User: What surface does this nanobody cover on its target, the quinol monooxygenase YgiN from Pseudomonadota?

Target: MTIPLVAIFVAKPGAEEKLETLFRGAIATTLKEEGCISYQLNRDLDQPRRFVWTEEWESRELLDKHIAAPHITALLTEIPDLVESAEVIPLGKIDGGAA

Starting binder: EVQLVESGGGVVQPGGSLRLSCAASGFTISHRIVYWYRQAAGIERELIAAIVTTKVTKYVDSVKGRFTISRDNSENTMYLQMNSLRAEDTGLYYCATLGPVRGRGGGRYWGQGTLVTVSS

The two are predicted to dock like this:
């Protein structure tokens, strides 16, 4: 079964643009990775410092490979300077979705 | 109250082993990005390992193959197993996570640290 994932990051005040730039830098490489079904960066419409990734991966194994990839590892070392909170939540589908 | 508490430090001979614990209270550690740092005397804290969910994303070269992170979500605790210890591993070891934790604000939240001394 495919694995949805939600990752929620709240930028430190004043770090919103730097964080978005850092996040945008990960998109093209990730979209080419084996097992990446979707990789969407979103902004919370009501909380201007909150960014939400909505992702889907073909398997937990391929998700774990992505998490350990060099471009993600590099991103994770910069996160503590830009982010005041972070949660990464792998999910199991229950029901819903298109067709 | 929100806390991270490191424990398990002590004095050990070169080549020995220690197991450090990072126990979380007041929040659930399983969805957090967790970092291990160490600090030798007179030096800034050095990131040595990071973990996201159940996957370790980074070990620095100086500890790779000797240190292993594991997690026990039922005890809300992360462990650092340290093998083949060397004198240069001596230092204060911290675990850290990023908020949101009530009353602690943004950025990195640190424990108090646990001291590891490797001496012959």
């Amino acid at each position: 079964m495919t694995i949805p994932l939600v990752a929620i990051f709240v930028a430190k005040p004043g770090a919103e643009e730097k964080l978005e730039t850092l996040f945008r830098g990960a998109i093209a490489t990730t979209l080419k990775e084996e097992g990446c079904i979707s990789y969407q960066l979103n902004r919370d419409l009501d909380q201007p410092r909150r960014f939400v990734w909505t992702e889907e991966w073909e398997s937990r194994e391929l998700l774990d490979k992505h998490i350990a990839a060099p471009h993600i590892t590099a991103l994770l070392t910069e996160i503590p300077d830009l982010v005041e909170s972070a949660e990464v939540i792998p999910l199991g589908k229950i029901d819903g979705g298109a067709a | 109250e929100v806390q991270l508490v490191e424990s398990g430090g002590g004095v050990v001979q070169p080549g020995g082993s220690l197991r450090l614990s990072c126990a979380a209270s007041g929040f659930t550690i399983s969805h957090r990005i967790v970092y291990w740092y160490r600090q030798a005397a007179g030096i800034e804290r050095e990131l040595i390992a990071a973990i996201v969910t159940t996957k370790v994303t980074k070990y620095v070269d100086s500890v790779k193959g000797r240190f292993t992170i594991s997690r026990d979500n039922s005890e809300n605790t992360m462990y650092l197993q340290m093998n083949s210890l060397r004198a240069e591993d001596t230092g204060l070891y911290y675990c850290a996570t990023l908020g949101p934790v009530r009353g602690r604000g943004g950025g990195r939240y640190w424990g108090q640290g646990t001291l590891v001394t490797v001496s012959s």

Reply: It covers a target strand running from E84 to P90 and the neighbouring helical surface between R60 and D81. The binder's CDR1 and CDR3 loops make backbone hydrogen bonds with the strand, while CDR2 lies mainly against the helices. Numbering is sequential along each chain, without an antibody scheme. All structures and binding effects here are computed, not measured.

User: Call the best design so far the reference, and make each step a substitution in it. Does T57K lose or gain affinity relative to the start?

Reply: Neither, by prediction. Binder T57 rests against target I67 and L76 and has a backbone hydrogen bond to T73, whereas lysine finds no lasting partner. New contacts may compensate, including those of binder V56 with target D64 and I67. The start remains the reference.

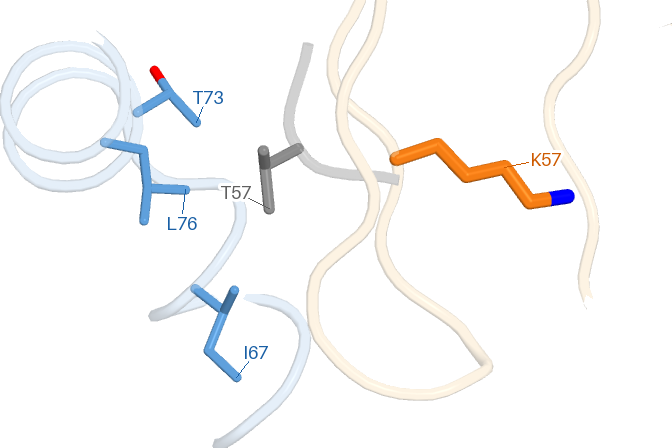
T57K is shown with the old side chain in gray, the new one in orange and target I67, T73 and L76 in blue. These views use one predicted model apiece and draw its polar contacts as dashes; the text goes by what most predictions agree on, which may be fewer bonds.

User: Does H31W reduce binding to the target?

Reply: Yes, it reduces predicted binding, so histidine stays. Both residues make a backbone hydrogen bond with target V88 and lie against I89. These unchanged contacts don't explain why the larger ring fares worse.

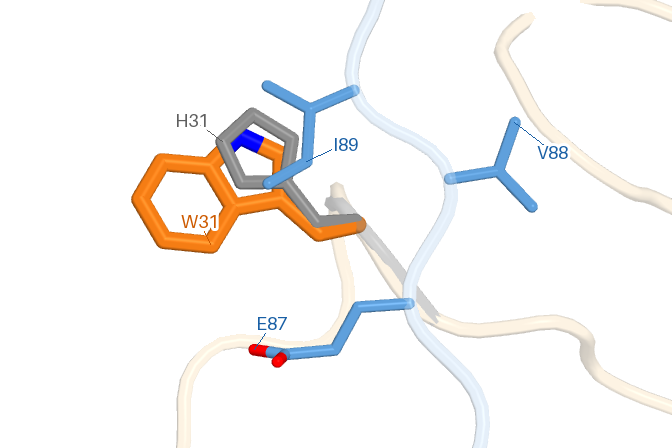
H31W is shown beside target E87, V88 and I89.

User: Is the H31Y variant a stronger or weaker binder than the reference?

Reply: Weaker, in the model, and it is set aside. Tyrosine also preserves the contacts with target V88 and I89. The site may prefer a compact side chain, although the contacts don't show why.

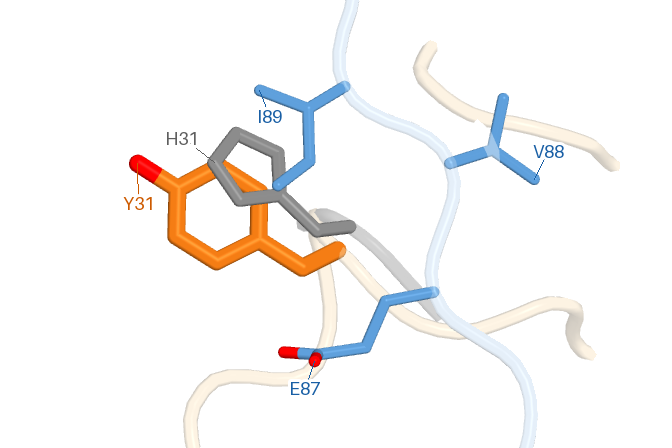
H31Y is shown beside target E87, V88 and I89.

User: Can you tell me whether R32K improves or worsens binding?

Reply: Neither; it is predicted to be neutral, and arginine stays. Either positive side chain only grazes target A86 and E87. Binder T53 and T54 lose their hydrogen bonds to target R60, which suggests that those bonds are dispensable or offset elsewhere.

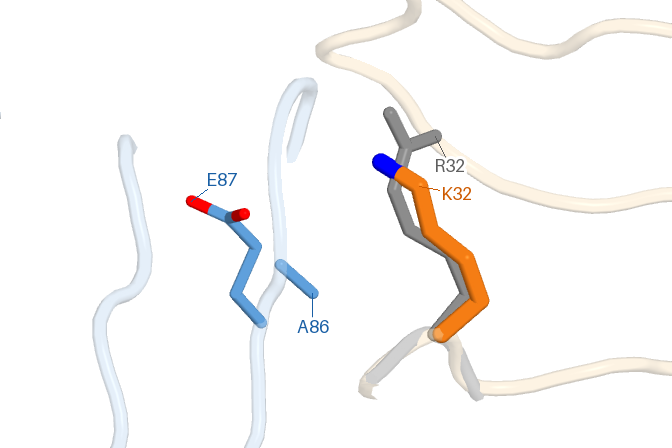
R32K appears with target A86 and E87.

User: Would G107P strengthen how the binder grips the target?

Reply: No, it weakens the modelled grip, so glycine stays. Binder G107 forms a backbone-to-backbone hydrogen bond with target E84, while proline loses it and merely brushes target K12. Proline has no amide hydrogen and restricts the backbone, either of which could disrupt the pairing. Binder T57 also loses its bond to target T73.

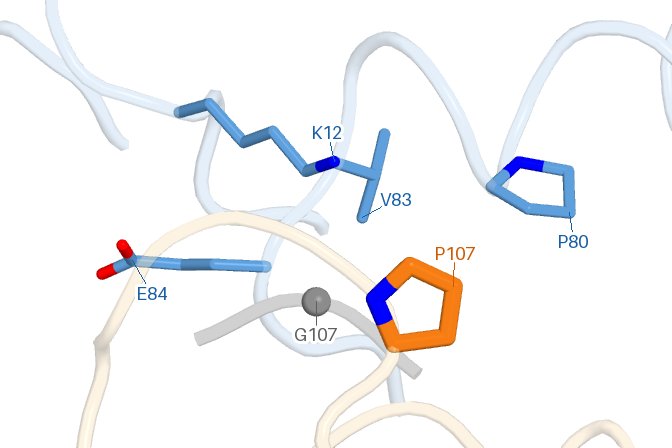
G107P appears with target K12, P80, V83 and E84.

User: Assume T54V is introduced. Is binding predicted to drop?

Reply: No, it is predicted to stay level, leaving the reference unchanged. Valine has threonine's shape without its hydroxyl, and the hydrogen bond to target R60 gives way to a faint touch. That bond seems to contribute little.

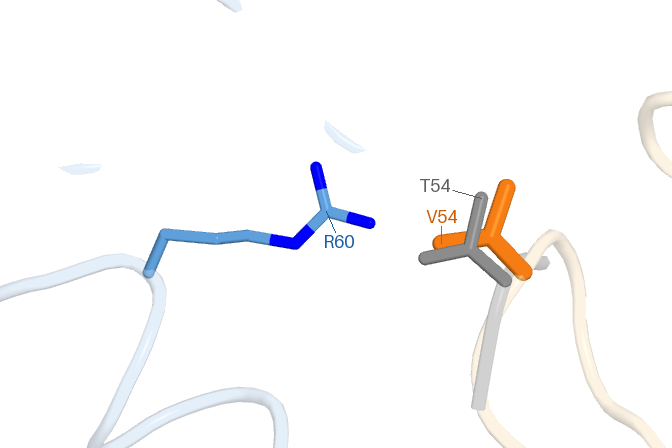
T54V is shown near target R60.

User: Does the R108E variant lose or gain affinity?

Reply: Neither gain nor loss is predicted, so arginine remains. Binder R108 leans on target P80 and forms a salt bridge with D81; glutamate loses the bridge and hardly reaches P80. Tolerance of a charge reversal suggests the bridge is worth little, as is common when water competes for the charges.

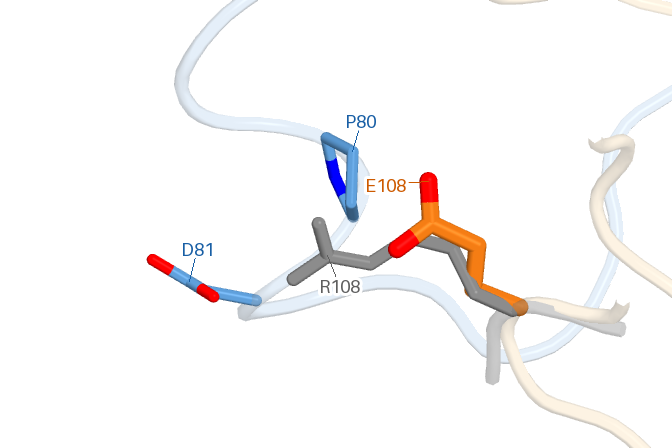
R108E is shown near target P80 and D81.

User: Does G106Y reduce binding?

Reply: Yes, computed binding falls, and glycine is retained. Binder G106 scarcely meets target E84, while tyrosine lies against target V10, E84 and S85. More contact doesn't help here, perhaps because the loop needs glycine's flexibility, or because binder R108 comes close to the similarly charged target K12.

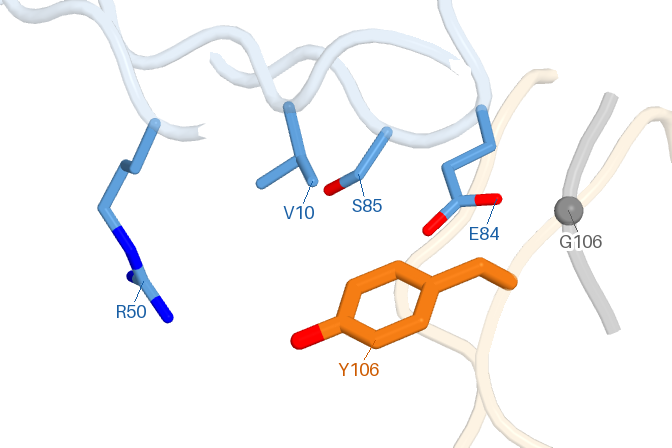
G106Y appears with target V10, R50, E84 and S85.

User: Is the T53L variant stronger or weaker than the reference?

Reply: Stronger, by prediction, and it becomes the reference. Binder T53 hydrogen-bonds to target R60 and touches V88 and P90. Leucine keeps those partners, with a backbone hydrogen bond to R60, and also reaches target L63 and I67. It probably fills a hydrophobic space between helix and strand. A new salt bridge from binder R32 to target E87 may contribute too.

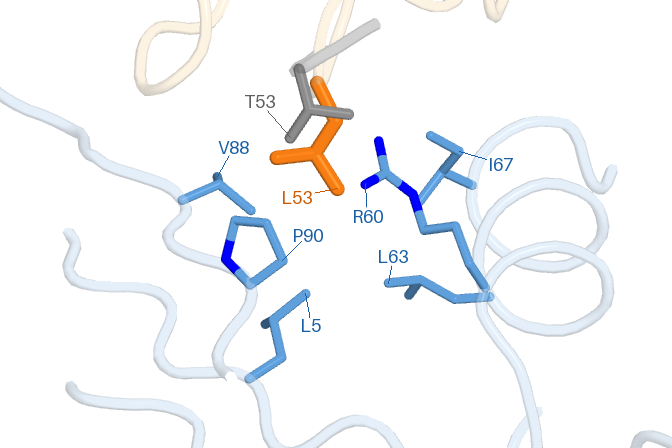
T53L appears with target L5, R60, L63, I67, V88 and P90.

User: Does K55V improve or worsen binding?

Reply: Neither; it looks neutral in the model and isn't carried forward at this step. Binder K55 lies against target D64 and I67 and forms a salt bridge with D64. Valine gives up the bridge but adds contact with target A68, plausibly an even trade.

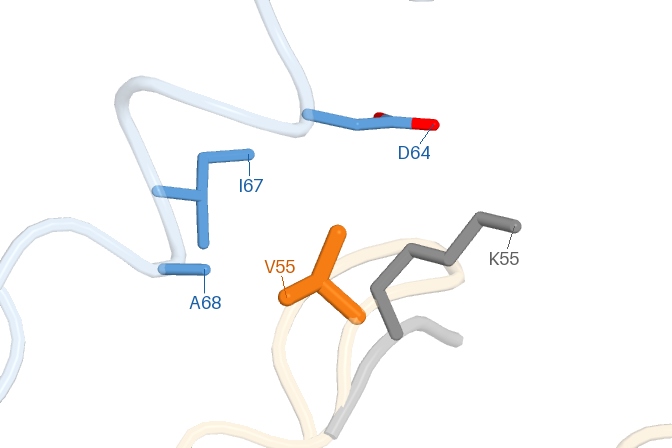
K55V is shown beside target D64, I67 and A68.

User: Would L53H strengthen the grip?

Reply: No, the predicted grip weakens, so leucine stays. Histidine keeps contact with target P90 but loses L63, I67, V88 and the bond to R60. A flat, polar ring probably suits this hydrophobic patch poorly. Binder K58 also loses touch with target T73 and T77.

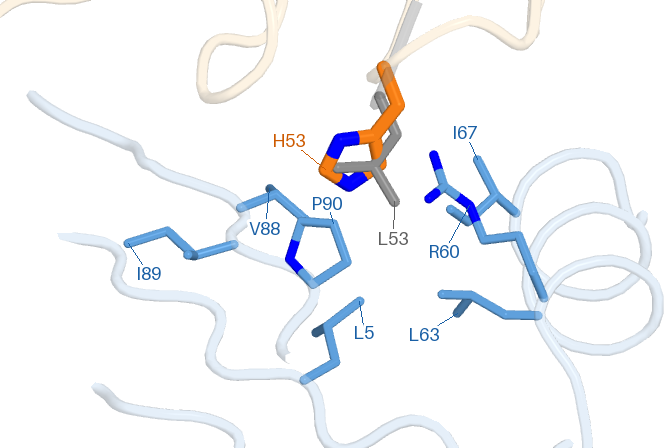
L53H appears with target L5, R60, L63, I67, V88, I89 and P90.

User: Suppose Y35V is introduced. Is binding predicted to drop?

Reply: Yes, it is predicted to drop sharply, and tyrosine is kept. Binder Y35 hydrogen-bonds to the backbone of target L76 and rests on P80. Valine, short and without a hydroxyl, makes no stable contact. Binder T57 also parts from target I67 and L76, so the tyrosine may help seat the binder against the helices.

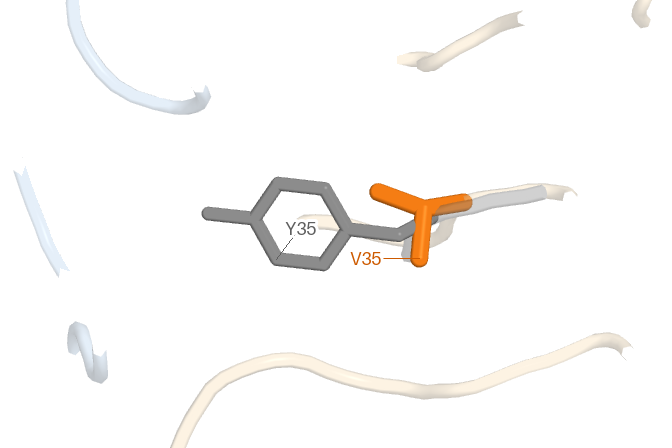
Y35V is shown with the old binder laid onto the new pose and no target residue close enough to draw.

User: Does the H31R variant lose or gain affinity?

Reply: It loses predicted affinity and is set aside. Arginine retains histidine's contacts with target V88 and I89, but the salt bridge from binder R32 to target E87 disappears, as does the bond from binder P100 to target S85. Like tryptophan and tyrosine, arginine is larger than histidine, so size is a possible common cause.

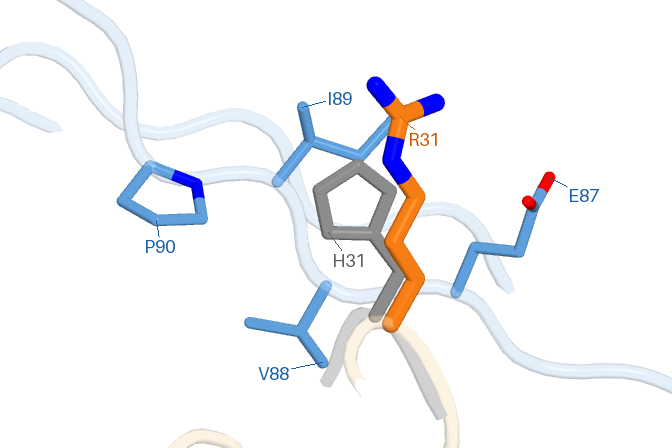
H31R is shown beside target E87, V88, I89 and P90.

User: Does V34L reduce binding?

Reply: No, it increases computed binding and joins T53L in the reference. Neither valine nor leucine has a lasting target contact here, so the effect is presumably indirect, perhaps through packing inside the nanobody. Binder V56 gains contact with target I67 and A68 while other contacts vanish, including binder R32's salt bridge. These exchanges don't clearly explain the gain.

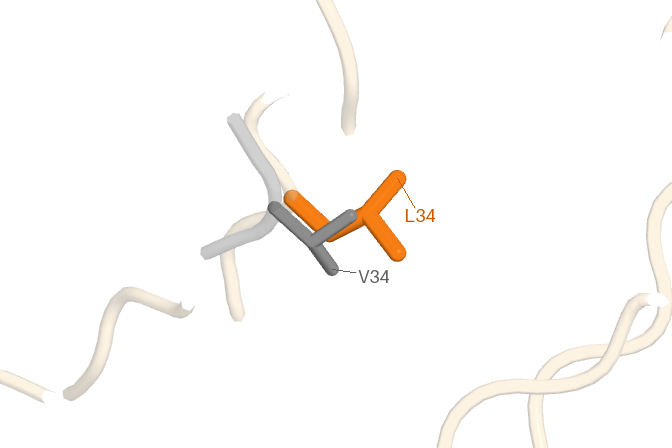
V34L is shown with no target residue close enough to draw.

User: Is the L98Y variant a stronger or weaker binder?

Reply: Far weaker, by prediction, so leucine remains. Tyrosine keeps leucine's contacts with target V83 and S85 and adds P80. However, binder I33 loses target L76 and V88, and binder Y35 loses its hydrogen bond to target L76. The bulky ring may wedge neighbouring parts of the interface apart.

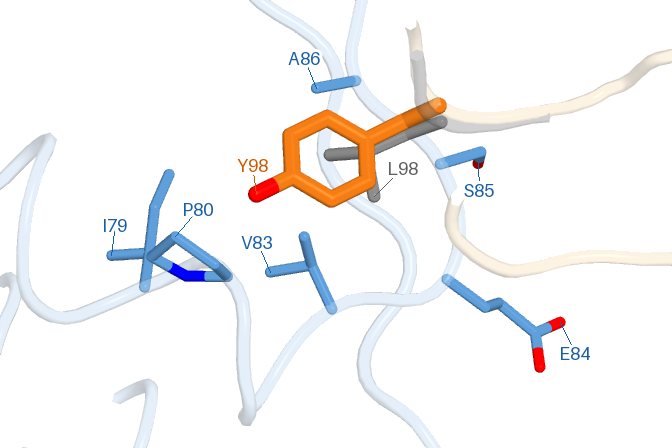
L98Y appears with target I79, P80, V83, E84, S85 and A86.

User: On the current reference, does K55V improve or worsen binding?

Reply: It improves predicted binding and is carried forward with T53L and V34L. In this background, binder K55 only skims target D64, while valine nestles against D64, I67 and A68. Lysine now has no salt bridge to surrender, which may be why a previously neutral substitution helps. Binder V52 and T57 also gain contacts on the helices, though binder Y35 loses its hydrogen bond.

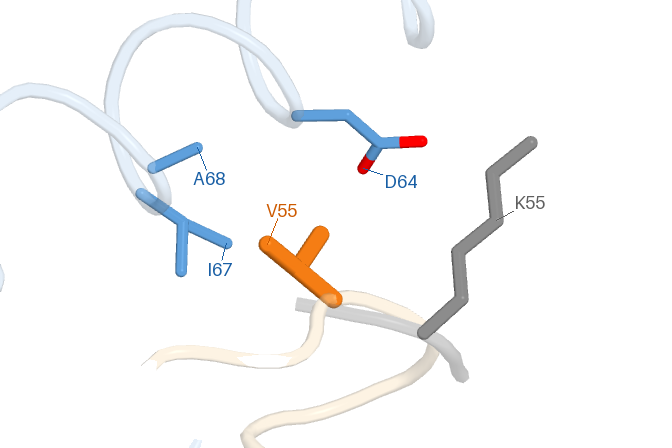
K55V is shown beside target D64, I67 and A68.

User: Would V101K strengthen the grip?

Reply: No, modelled binding stays roughly where it is, and valine remains. Binder V101 touches target I8, S85, A86 and E87, with backbone hydrogen bonds to R50 and E87. Lysine holds none of these. New contacts, including a backbone pairing of binder L98 with target A86, may make up the difference.

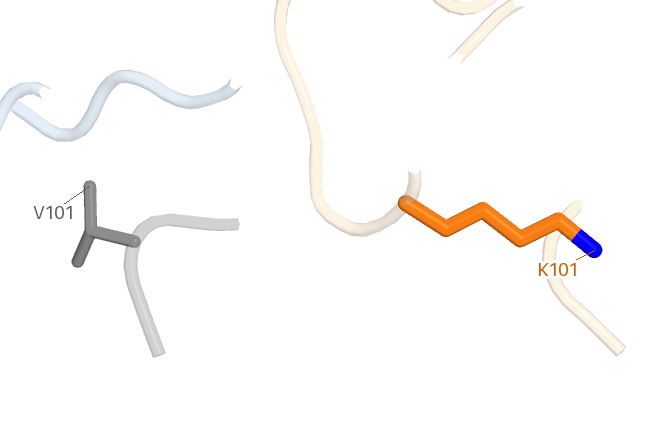
V101K is shown with the old binder laid onto the new pose and no target residue near enough to draw.

User: Assume L98A is introduced. Is binding predicted to drop?

Reply: Yes, it is predicted to drop, so leucine stays. Binder L98 sits against target V83 and S85, whereas alanine only brushes E84, S85 and A86. Together with the tyrosine result, this suggests a space that alanine underfills and a large ring overfills.

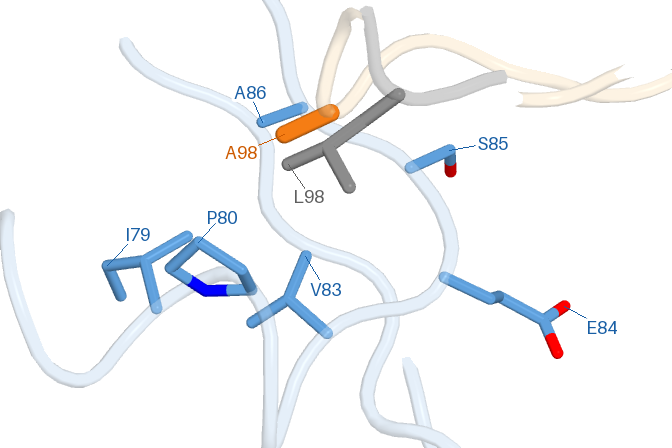
L98A appears with target I79, P80, V83, E84, S85 and A86.

User: Does the V101R variant lose or gain affinity?

Reply: Neither, by prediction, and the reference stands. Like lysine, arginine gives up valine's target contacts. Again binder L98 pairs with the backbone of target A86 while binder G107 releases target E84, so the loop may have another, comparable way to meet the strand.

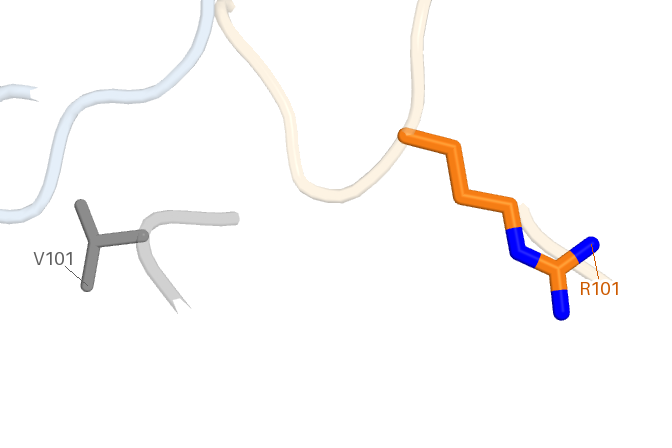
V101R is shown with the old binder laid onto the new pose and no target residue near enough to draw.

User: Which design is best overall?

Reply: The one carrying V34L, T53L and K55V. It is predicted to bind far better than the start, and its interface is modelled with confidence.

Final binder: EVQLVESGGGVVQPGGSLRLSCAASGFTISHRILYWYRQAAGIERELIAAIVLTVVTKYVDSVKGRFTISRDNSENTMYLQMNSLRAEDTGLYYCATLGPVRGRGGGRYWGQGTLVTVSS

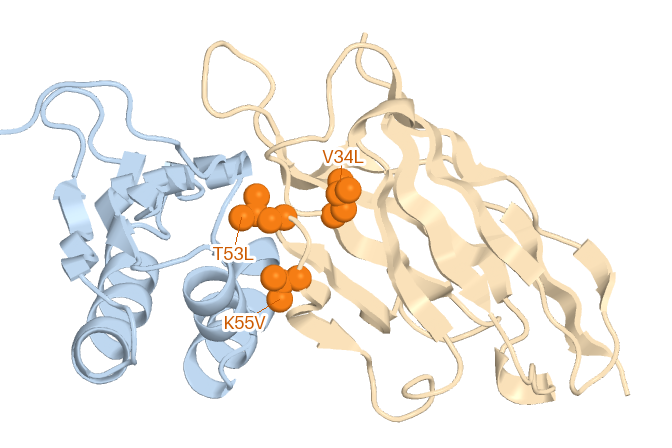
The final complex shows the target in pale blue and the binder in pale orange, with side chains that differ from the start as orange spheres.

User: What does this target want from a binder?

Reply: The predictions favor backbone pairing along the target strand, combined with moderately sized hydrophobic side chains. Binder H31 pairs with target V88, binder G99 with target E84 and A86, and binder G107 with target E84. Leucine at binder position 53 spans target I67, V88 and P90, and leucine at 98 fits against target V83 and S85. Binder Y35 rests on target P80, and its ring may matter more than its hydrogen bond, which the final design lacks. Leucine at binder position 34 seems to help indirectly, and valine at 55 helps once that leucine is present.

They disfavor larger replacements for binder H31, valine at 35, histidine at 53, alanine or especially tyrosine at 98, tyrosine at 106 and proline at 107. Binder positions 32, 54, 57, 101 and 108 tolerate the substitutions tried, so hydrophobic fit and loop shape appear to matter more to predicted binding than any single salt bridge.